User: The target is a RanBP2-type domain-containing protein from Fusarium, possibly a single domain of it: MPLMERTTTVRDDHTHWKCVRPERNGGFCNTTMNMWENQCRKCAAIREPRFAFAMTREGHKLGVLGSVDIDNVEMWHYELET

The starting nanobody is: EVQLVESGGGLVQPGGSLTLSCAASGFASSPDAVAWYRQAPGKKRELVAGIFSFGFTYYADSVKGRFTISRDNAKNSVYLQMNSLRAEDTAVYYCAAINASGPSTSSDDTYWGQGTLVTVSS

The two are predicted to dock like this:
Amino acid sequence: MPLMERTTTVRDDHTHWKCVRPERNGGFCNTTMNMWENQCRKCAAIREPRFAFAMTREGHKLGVLGSVDIDNVEMWHYELET
Amino acid sequence: EVQLVESGGGLVQPGGSLTLSCAASGFASSPDAVAWYRQAPGKKRELVAGIFSFGFTYYADSVKGRFTISRDNAKNSVYLQMNSLRAEDTAVYYCAAINASGPSTSSDDTYWGQGTLVTVSS
């Protein structure tokens, strides 16, 4: 099982995020945004724990948004292997 | 070629239990997210449960406490344990999956199985 690093520091290669919210009537949003966009352009959801994957520009999954605190500081969970 | 195959459907009495399986093949690794949907005749398809990377899960309110989703990454399979079944759970159950890795592409990259029928009746 891969180890996870929890951090509020956004990795340099973490340039994008992907909304993976399950859609009510079928499928997943599966829409990629730049990190400076905190709202999904398809479903309009503000990125939220569980449903926002950390992505490189090349489309590699780095991790997932784990929590957002009251000051809107995001805690990212990054995979440490390979 | 990516494929999802559901199994485990059947006829069961009210109060009974079934385990559905969704076997994934053709992905480079395990799917990044898998969800179960169901559709009864004449009704809209509805989300039942989902399991995501790193172990996060989701359940529709109508099945919380009765259904459990789980994953076996070694077998590339996702399971839906359905307990305390009711007539209203009668439906064709579909698994849907995505691979979130890869270049940014269309939001329509969801893969679907062909479905497995669950009938809850006396």

How does it sit on the target?

Advisor: With each chain numbered sequentially, not by an antibody scheme, binder Ala33, Ala35, Phe52 and Ile98 gather around target Phe28. Framework Tyr37 and Arg45 hydrogen-bond to that target loop's backbone. Binder Phe54 lies against target Met4, Gly63, Val64 and Glu79, while binder Asp32 and Ser53 engage target Lys61. All structures and outcomes here are computed predictions, not measurements.

User: What does leucine in place of Phe52 do?

Advisor: It far outperforms the start in silico and becomes the parent, the design that further changes build on. This CDR2 position keeps target Phe51 and trades target Pro22 and Phe28 for Arg50. Binder Tyr58 now settles against target Pro22 and Phe51, so the smaller side chain may make room for it.

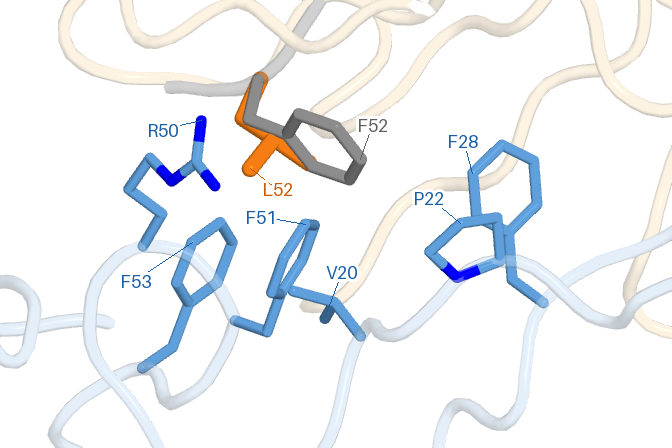
Leucine in place of Phe52, old side chain gray and new orange, with target Pro22, Phe28, Arg50 and Phe51 in blue. Only one of the repeated predictions is pictured each time, with dashes for its possible hydrogen bonds; a bond that most other predictions lack is treated as absent in the text.

User: What about glutamine in place of Thr57, histidine in place of Asn99 and tyrosine in place of Ala100?

Advisor: This round underperforms the parent badly in silico. Binder positions 57 and 100 lose backbone hydrogen bonds to target Arg50 and Lys18, respectively. The tyrosine bonds to target Gly59, but binder Gly102 stops doing so. The lost backbone bonds may be the cost.

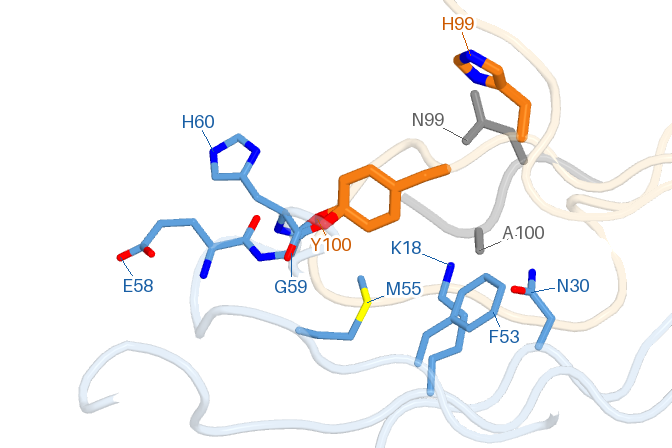
Tyrosine in place of Ala100 and histidine in place of Asn99, with target Lys18, Asn30 and Gly59.

User: And tyrosine in place of Leu52, valine in place of Ile98 and alanine in place of Gly102?

Advisor: Together they underperform in silico. The tyrosine adds aromatic contacts and a hydrogen bond to target Val20, and the valine keeps isoleucine's partners. The backbone bond to target Gly59 disappears, perhaps because it relies on glycine's flexibility.

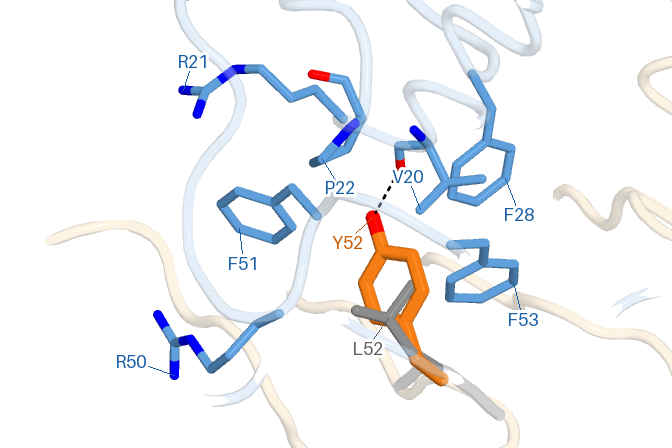
Tyrosine in place of Leu52, with target Val20, Phe28, Phe51 and Phe53.

User: How does leucine in place of Ala33 fare?

Advisor: It underperforms the parent in silico. Alanine at this CDR1 position touches only target Phe28, whereas leucine also reaches target Val20 and Phe53. The added hydrophobic contact may come with crowding.

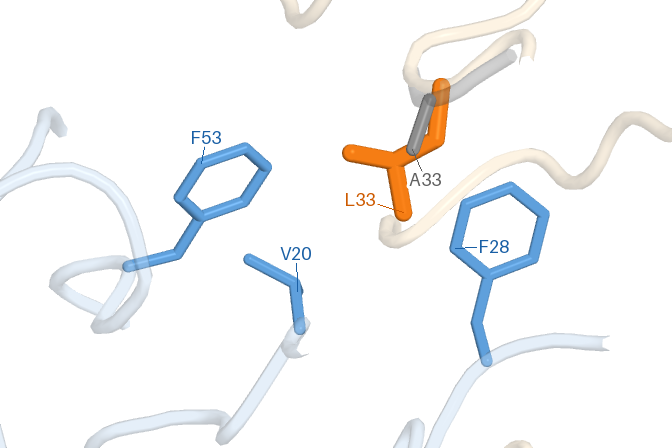
Leucine in place of Ala33, with target Val20, Phe28 and Phe53.

User: What of proline in place of Leu52, valine in place of Phe54 and isoleucine in place of Thr57?

Advisor: The parent far outperforms this variant in silico. No reliable binding arrangement emerges, so contacts cannot be compared. Proline may distort CDR2, and valine lacks the ring that covers target Met4 and Val64.

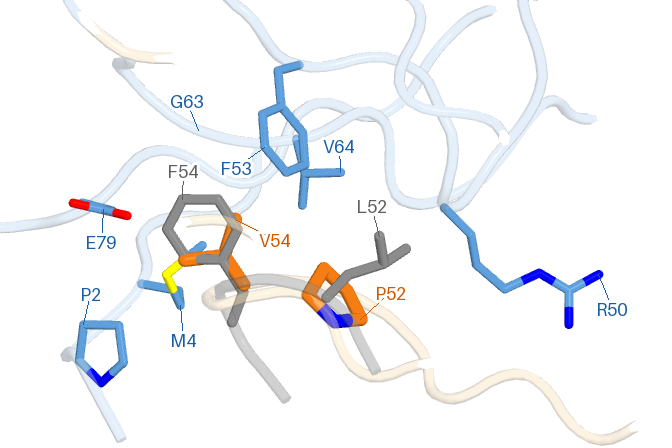
Valine in place of Phe54 and proline in place of Leu52, with target Met4, Arg50 and Val64.

User: And phenylalanine in place of both Ala33 and Ser53, with methionine in place of Phe56?

Advisor: That combination heavily underperforms in silico. Both rings find extra hydrophobic partners, but serine's hydrogen bond to target Lys61 goes, methionine misses target Val64, and binder Leu52 leaves target Phe51. The bulk plausibly displaces neighbours.

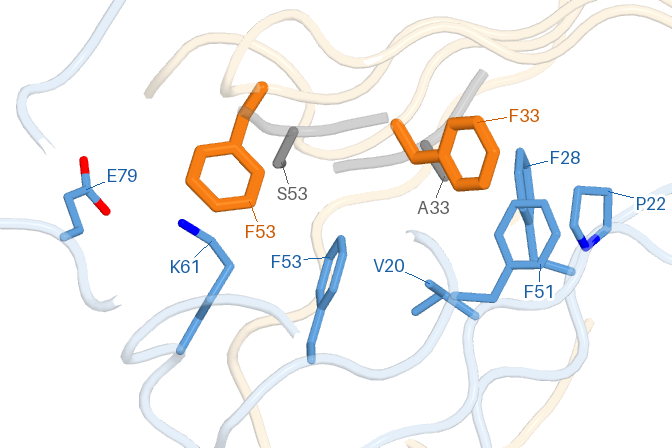
Phenylalanine in place of Ser53 and Ala33, with target Phe28, Phe53 and Lys61.

User: What happens with leucine in place of Ala96 and aspartate in place of Ser101?

Advisor: The pair outperforms the parent in silico, and both changes carry forward. These CDR3 positions previously only graze the target. Now leucine rests on target Gly26 and aspartate hydrogen-bonds to the backbone of target Lys61. Either could supply the gain.

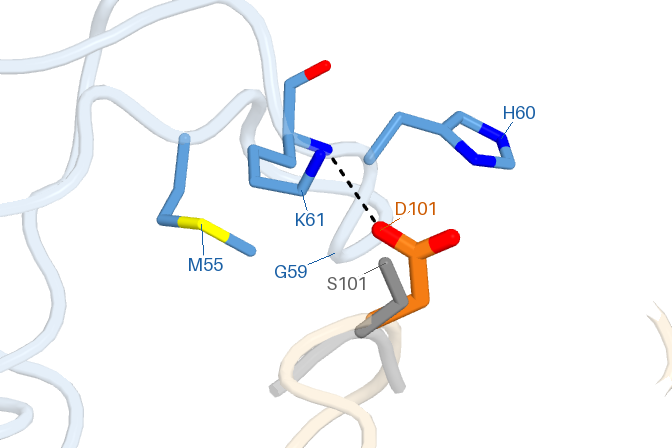
Aspartate in place of Ser101, with target Met55, Gly59 and Lys61.

User: How about leucine in place of Ala33 with tyrosine in place of Phe56?

Advisor: In silico, this underperforms the new parent by a wide margin. Tyrosine keeps target Arg50 and Val64 and adds a hydrogen bond to target His77. Leucine again extends to target Val20 and Phe53, while binder Arg45 loses its packing against target Asn25. This round cannot separate the two changes.

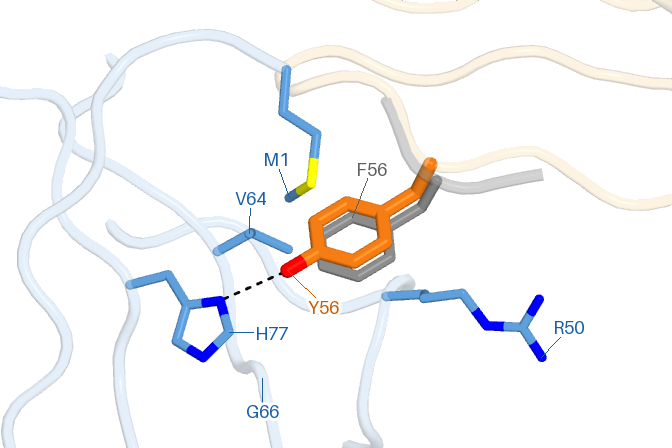
Tyrosine in place of Phe56, with target Arg50, Val64 and His77.

User: And leucine in place of Ala33 alone on this parent?

Advisor: It also greatly underperforms in silico, so leucine suffices for a large loss. It makes the same extra contacts, while binder Arg45 and Leu52 lose packing against target Asn25 and Arg50, respectively. That suggests a disturbed fit.

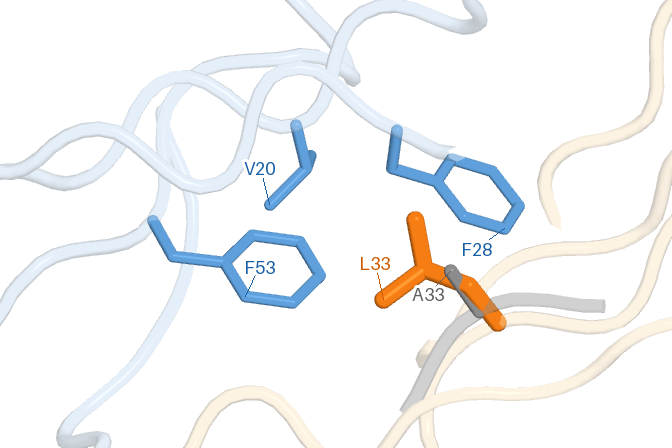
Leucine in place of Ala33, with target Val20, Phe28 and Phe53.

User: What about threonine in place of Leu52, tyrosine in place of Phe56 and alanine in place of Ile98?

Advisor: This set outperforms in silico and becomes the parent. Threonine touches target Phe53 instead of Arg50 and Phe51, tyrosine's hydroxyl bonds to target His77, and alanine keeps target Phe28 while releasing Asn30. Binder Asp32 gains a salt bridge to target Lys18, though binder Asp101 loses its hydrogen bond. No single change can claim the credit.

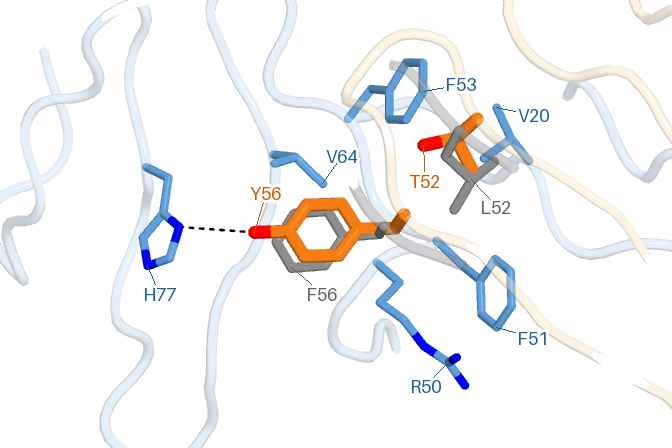
Tyrosine in place of Phe56 and threonine in place of Leu52, with target Arg50, Phe53 and His77.

User: And isoleucine in place of Ala33, aspartate in place of Ser53 and phenylalanine in place of Tyr56?

Advisor: They underperform sharply in silico. Aspartate forms a salt bridge with target Lys61 and isoleucine reaches target Val20. However, the bond to target His77 goes with the hydroxyl, the bridge to target Lys18 breaks, and binder Ala35 leaves target Phe28.

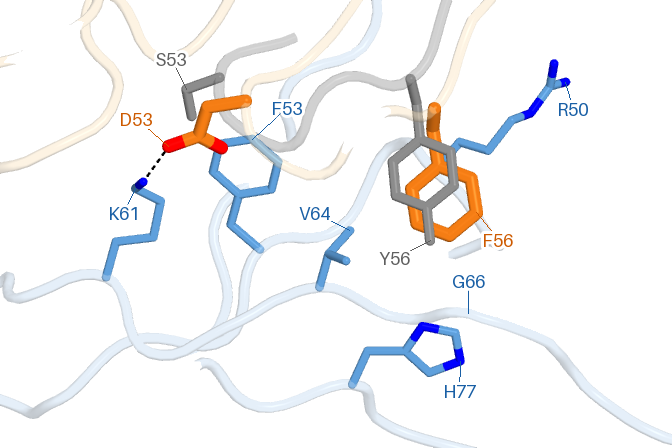
Phenylalanine in place of Tyr56 and aspartate in place of Ser53, with target Lys61 and His77.

User: What follows from threonine in place of Phe54, aspartate in place of Ala98 and valine in place of Thr110?

Advisor: The variant far underperforms in silico, with no dependable placement on the target. Removing the ring and putting a charge beside target Phe28 are both possible causes.

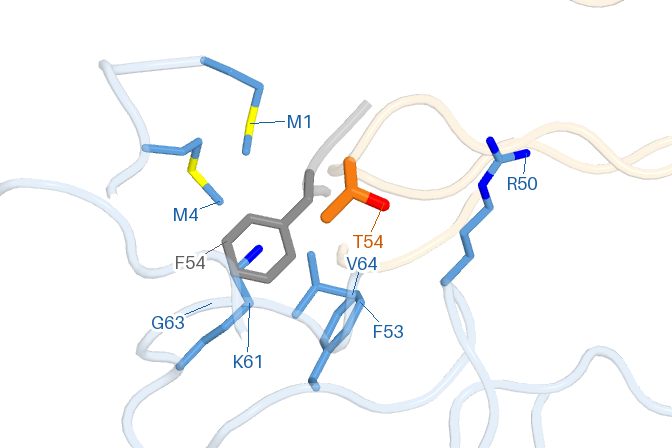
Threonine in place of Phe54, with target Met4, Gly63 and Val64.

User: How do glutamate in place of Ser53 and serine in place of Thr110 do?

Advisor: In silico, the parent greatly outperforms them. Glutamate pairs with target Lys61, but serine, lacking threonine's methyl, loses target Phe28 and only brushes Gly27. Binder Arg45 also loses its hydrogen bonds to target Asn25. Again, a new salt bridge does not ensure a predicted gain.

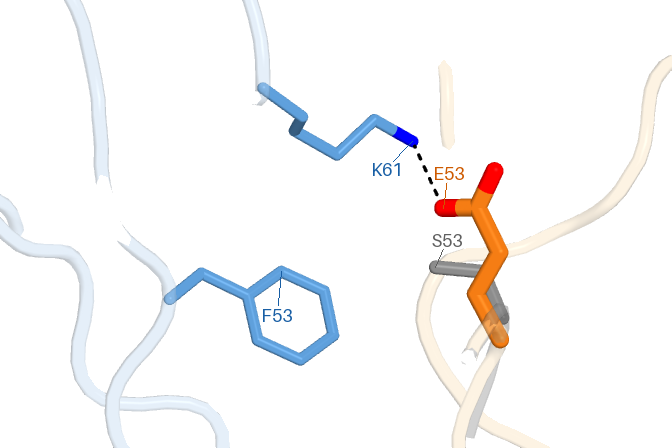
Glutamate in place of Ser53, with target Phe53 and Lys61.

User: What does leucine in place of Ala33 do on the current parent?

Advisor: It roughly ties in silico, and the parent stays. Leucine again adds target Val20 and Phe53. Binder Ala100 gains contacts, while binder Ser53 loses its hydrogen bond and the bridge to target Lys18 breaks. The smaller residues now at binder positions 52 and 98 may leave leucine more room.

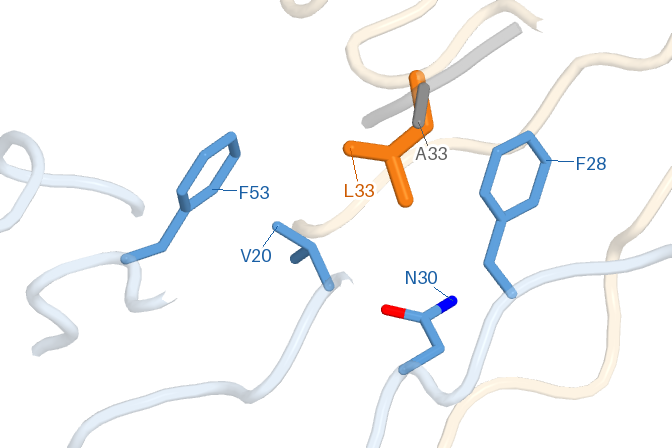
Leucine in place of Ala33, with target Val20, Phe28, Asn30 and Phe53.

User: And isoleucine in place of Phe54 with aspartate in place of Thr57?

Advisor: This round underperforms severely in silico. Isoleucine keeps target Met4, Gly63 and Val64 but misses Phe53 and Lys61. Aspartate preserves the backbone bond to target Arg50. Reduced coverage may be responsible, though the added charge could matter too.

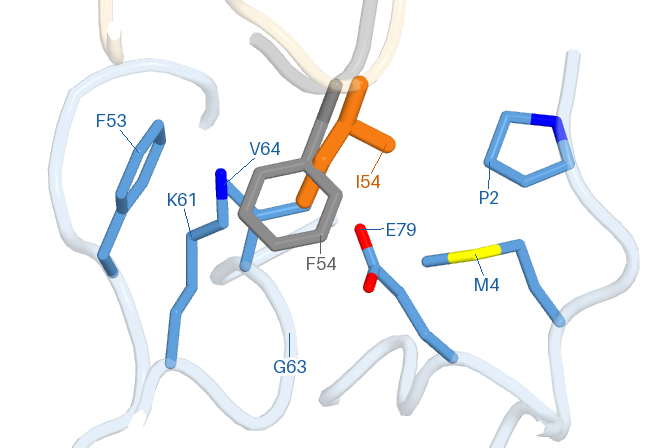
Isoleucine in place of Phe54, with target Met4, Phe53, Lys61 and Val64.

User: What about tyrosine in place of Phe54?

Advisor: It comes out about level in silico and is not kept. The ring retains most partners and the hydroxyl bonds to target Gly63 and Glu79, while contact with target Lys61 goes. The new bonds may only repay the cost of taking the hydroxyl out of water.

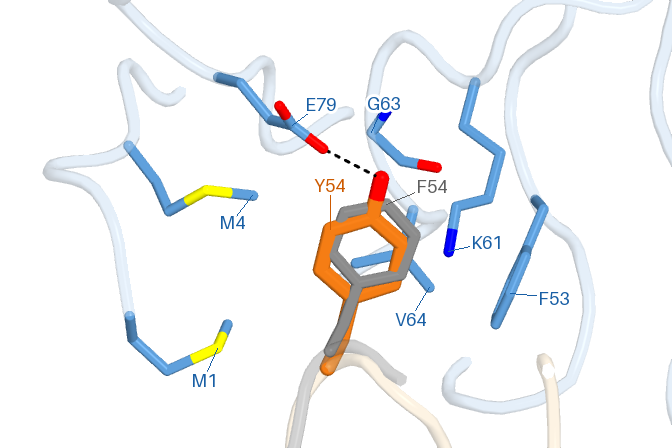
Tyrosine in place of Phe54, with target Met4, Gly63 and Glu79.

User: And isoleucine in place of Ala33?

Advisor: It underperforms the parent by a large margin in silico. Isoleucine adds target Val20, but binder Ala35 loses target Phe28 and binder Asp32 loses target Lys18. Branching close to the backbone may fit less readily here than leucine's shape.

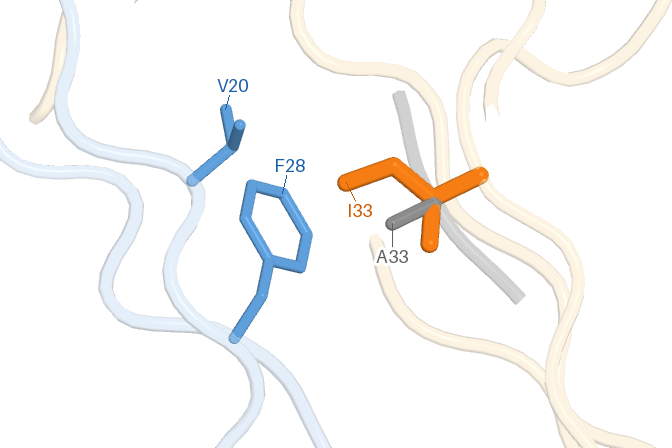
Isoleucine in place of Ala33, with target Val20 and Phe28.

User: Which design is best overall?

Advisor: The current parent, which far outperforms the start in silico: EVQLVESGGGLVQPGGSLTLSCAASGFASSPDAVAWYRQAPGKKRELVAGITSFGYTYYADSVKGRFTISRDNAKNSVYLQMNSLRAEDTAVYYCLAANADGPSTSSDDTYWGQGTLVTVSS

It carries Thr52, Tyr56, Leu96, Ala98 and Asp101, and its interface is predicted with confidence.

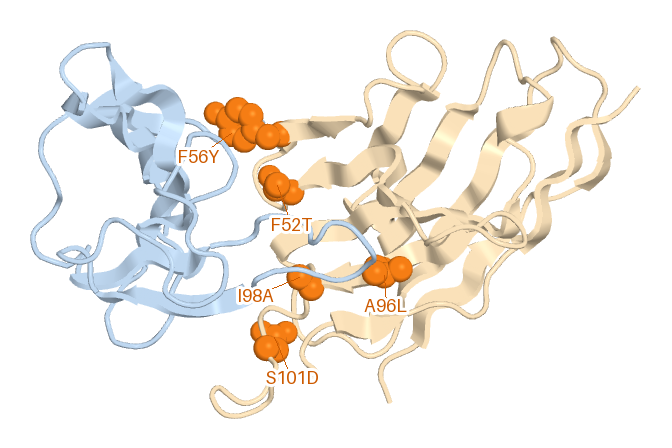
The whole final complex, target pale blue and binder pale orange, with side chains that differ from the start as orange spheres.

User: What does this target want from a binder?

Advisor: The predictions favor a close, uncharged fit around target Gly26 to Phe28, made by binder alanines 33, 35 and 98 with Leu96 and Thr110, while framework Tyr37 and Arg45 hold the loop's backbone. They favor an aromatic ring at binder position 54 over target Met4 and Val64, binder Asp32 between target Lys18 and Lys61, and serine at binder position 53.

At binder position 52, leucine is favored over phenylalanine. Threonine there, like Tyr56 reaching target His77 and the CDR3 changes, is supported only in combination.

The clearest thing to avoid is bulk at binder position 33, which is neutral at best. The predictions also disfavor designs with a nonaromatic residue at binder position 54, an acidic or bulky one at 53, or a replacement for Thr57, though those changes always come with others.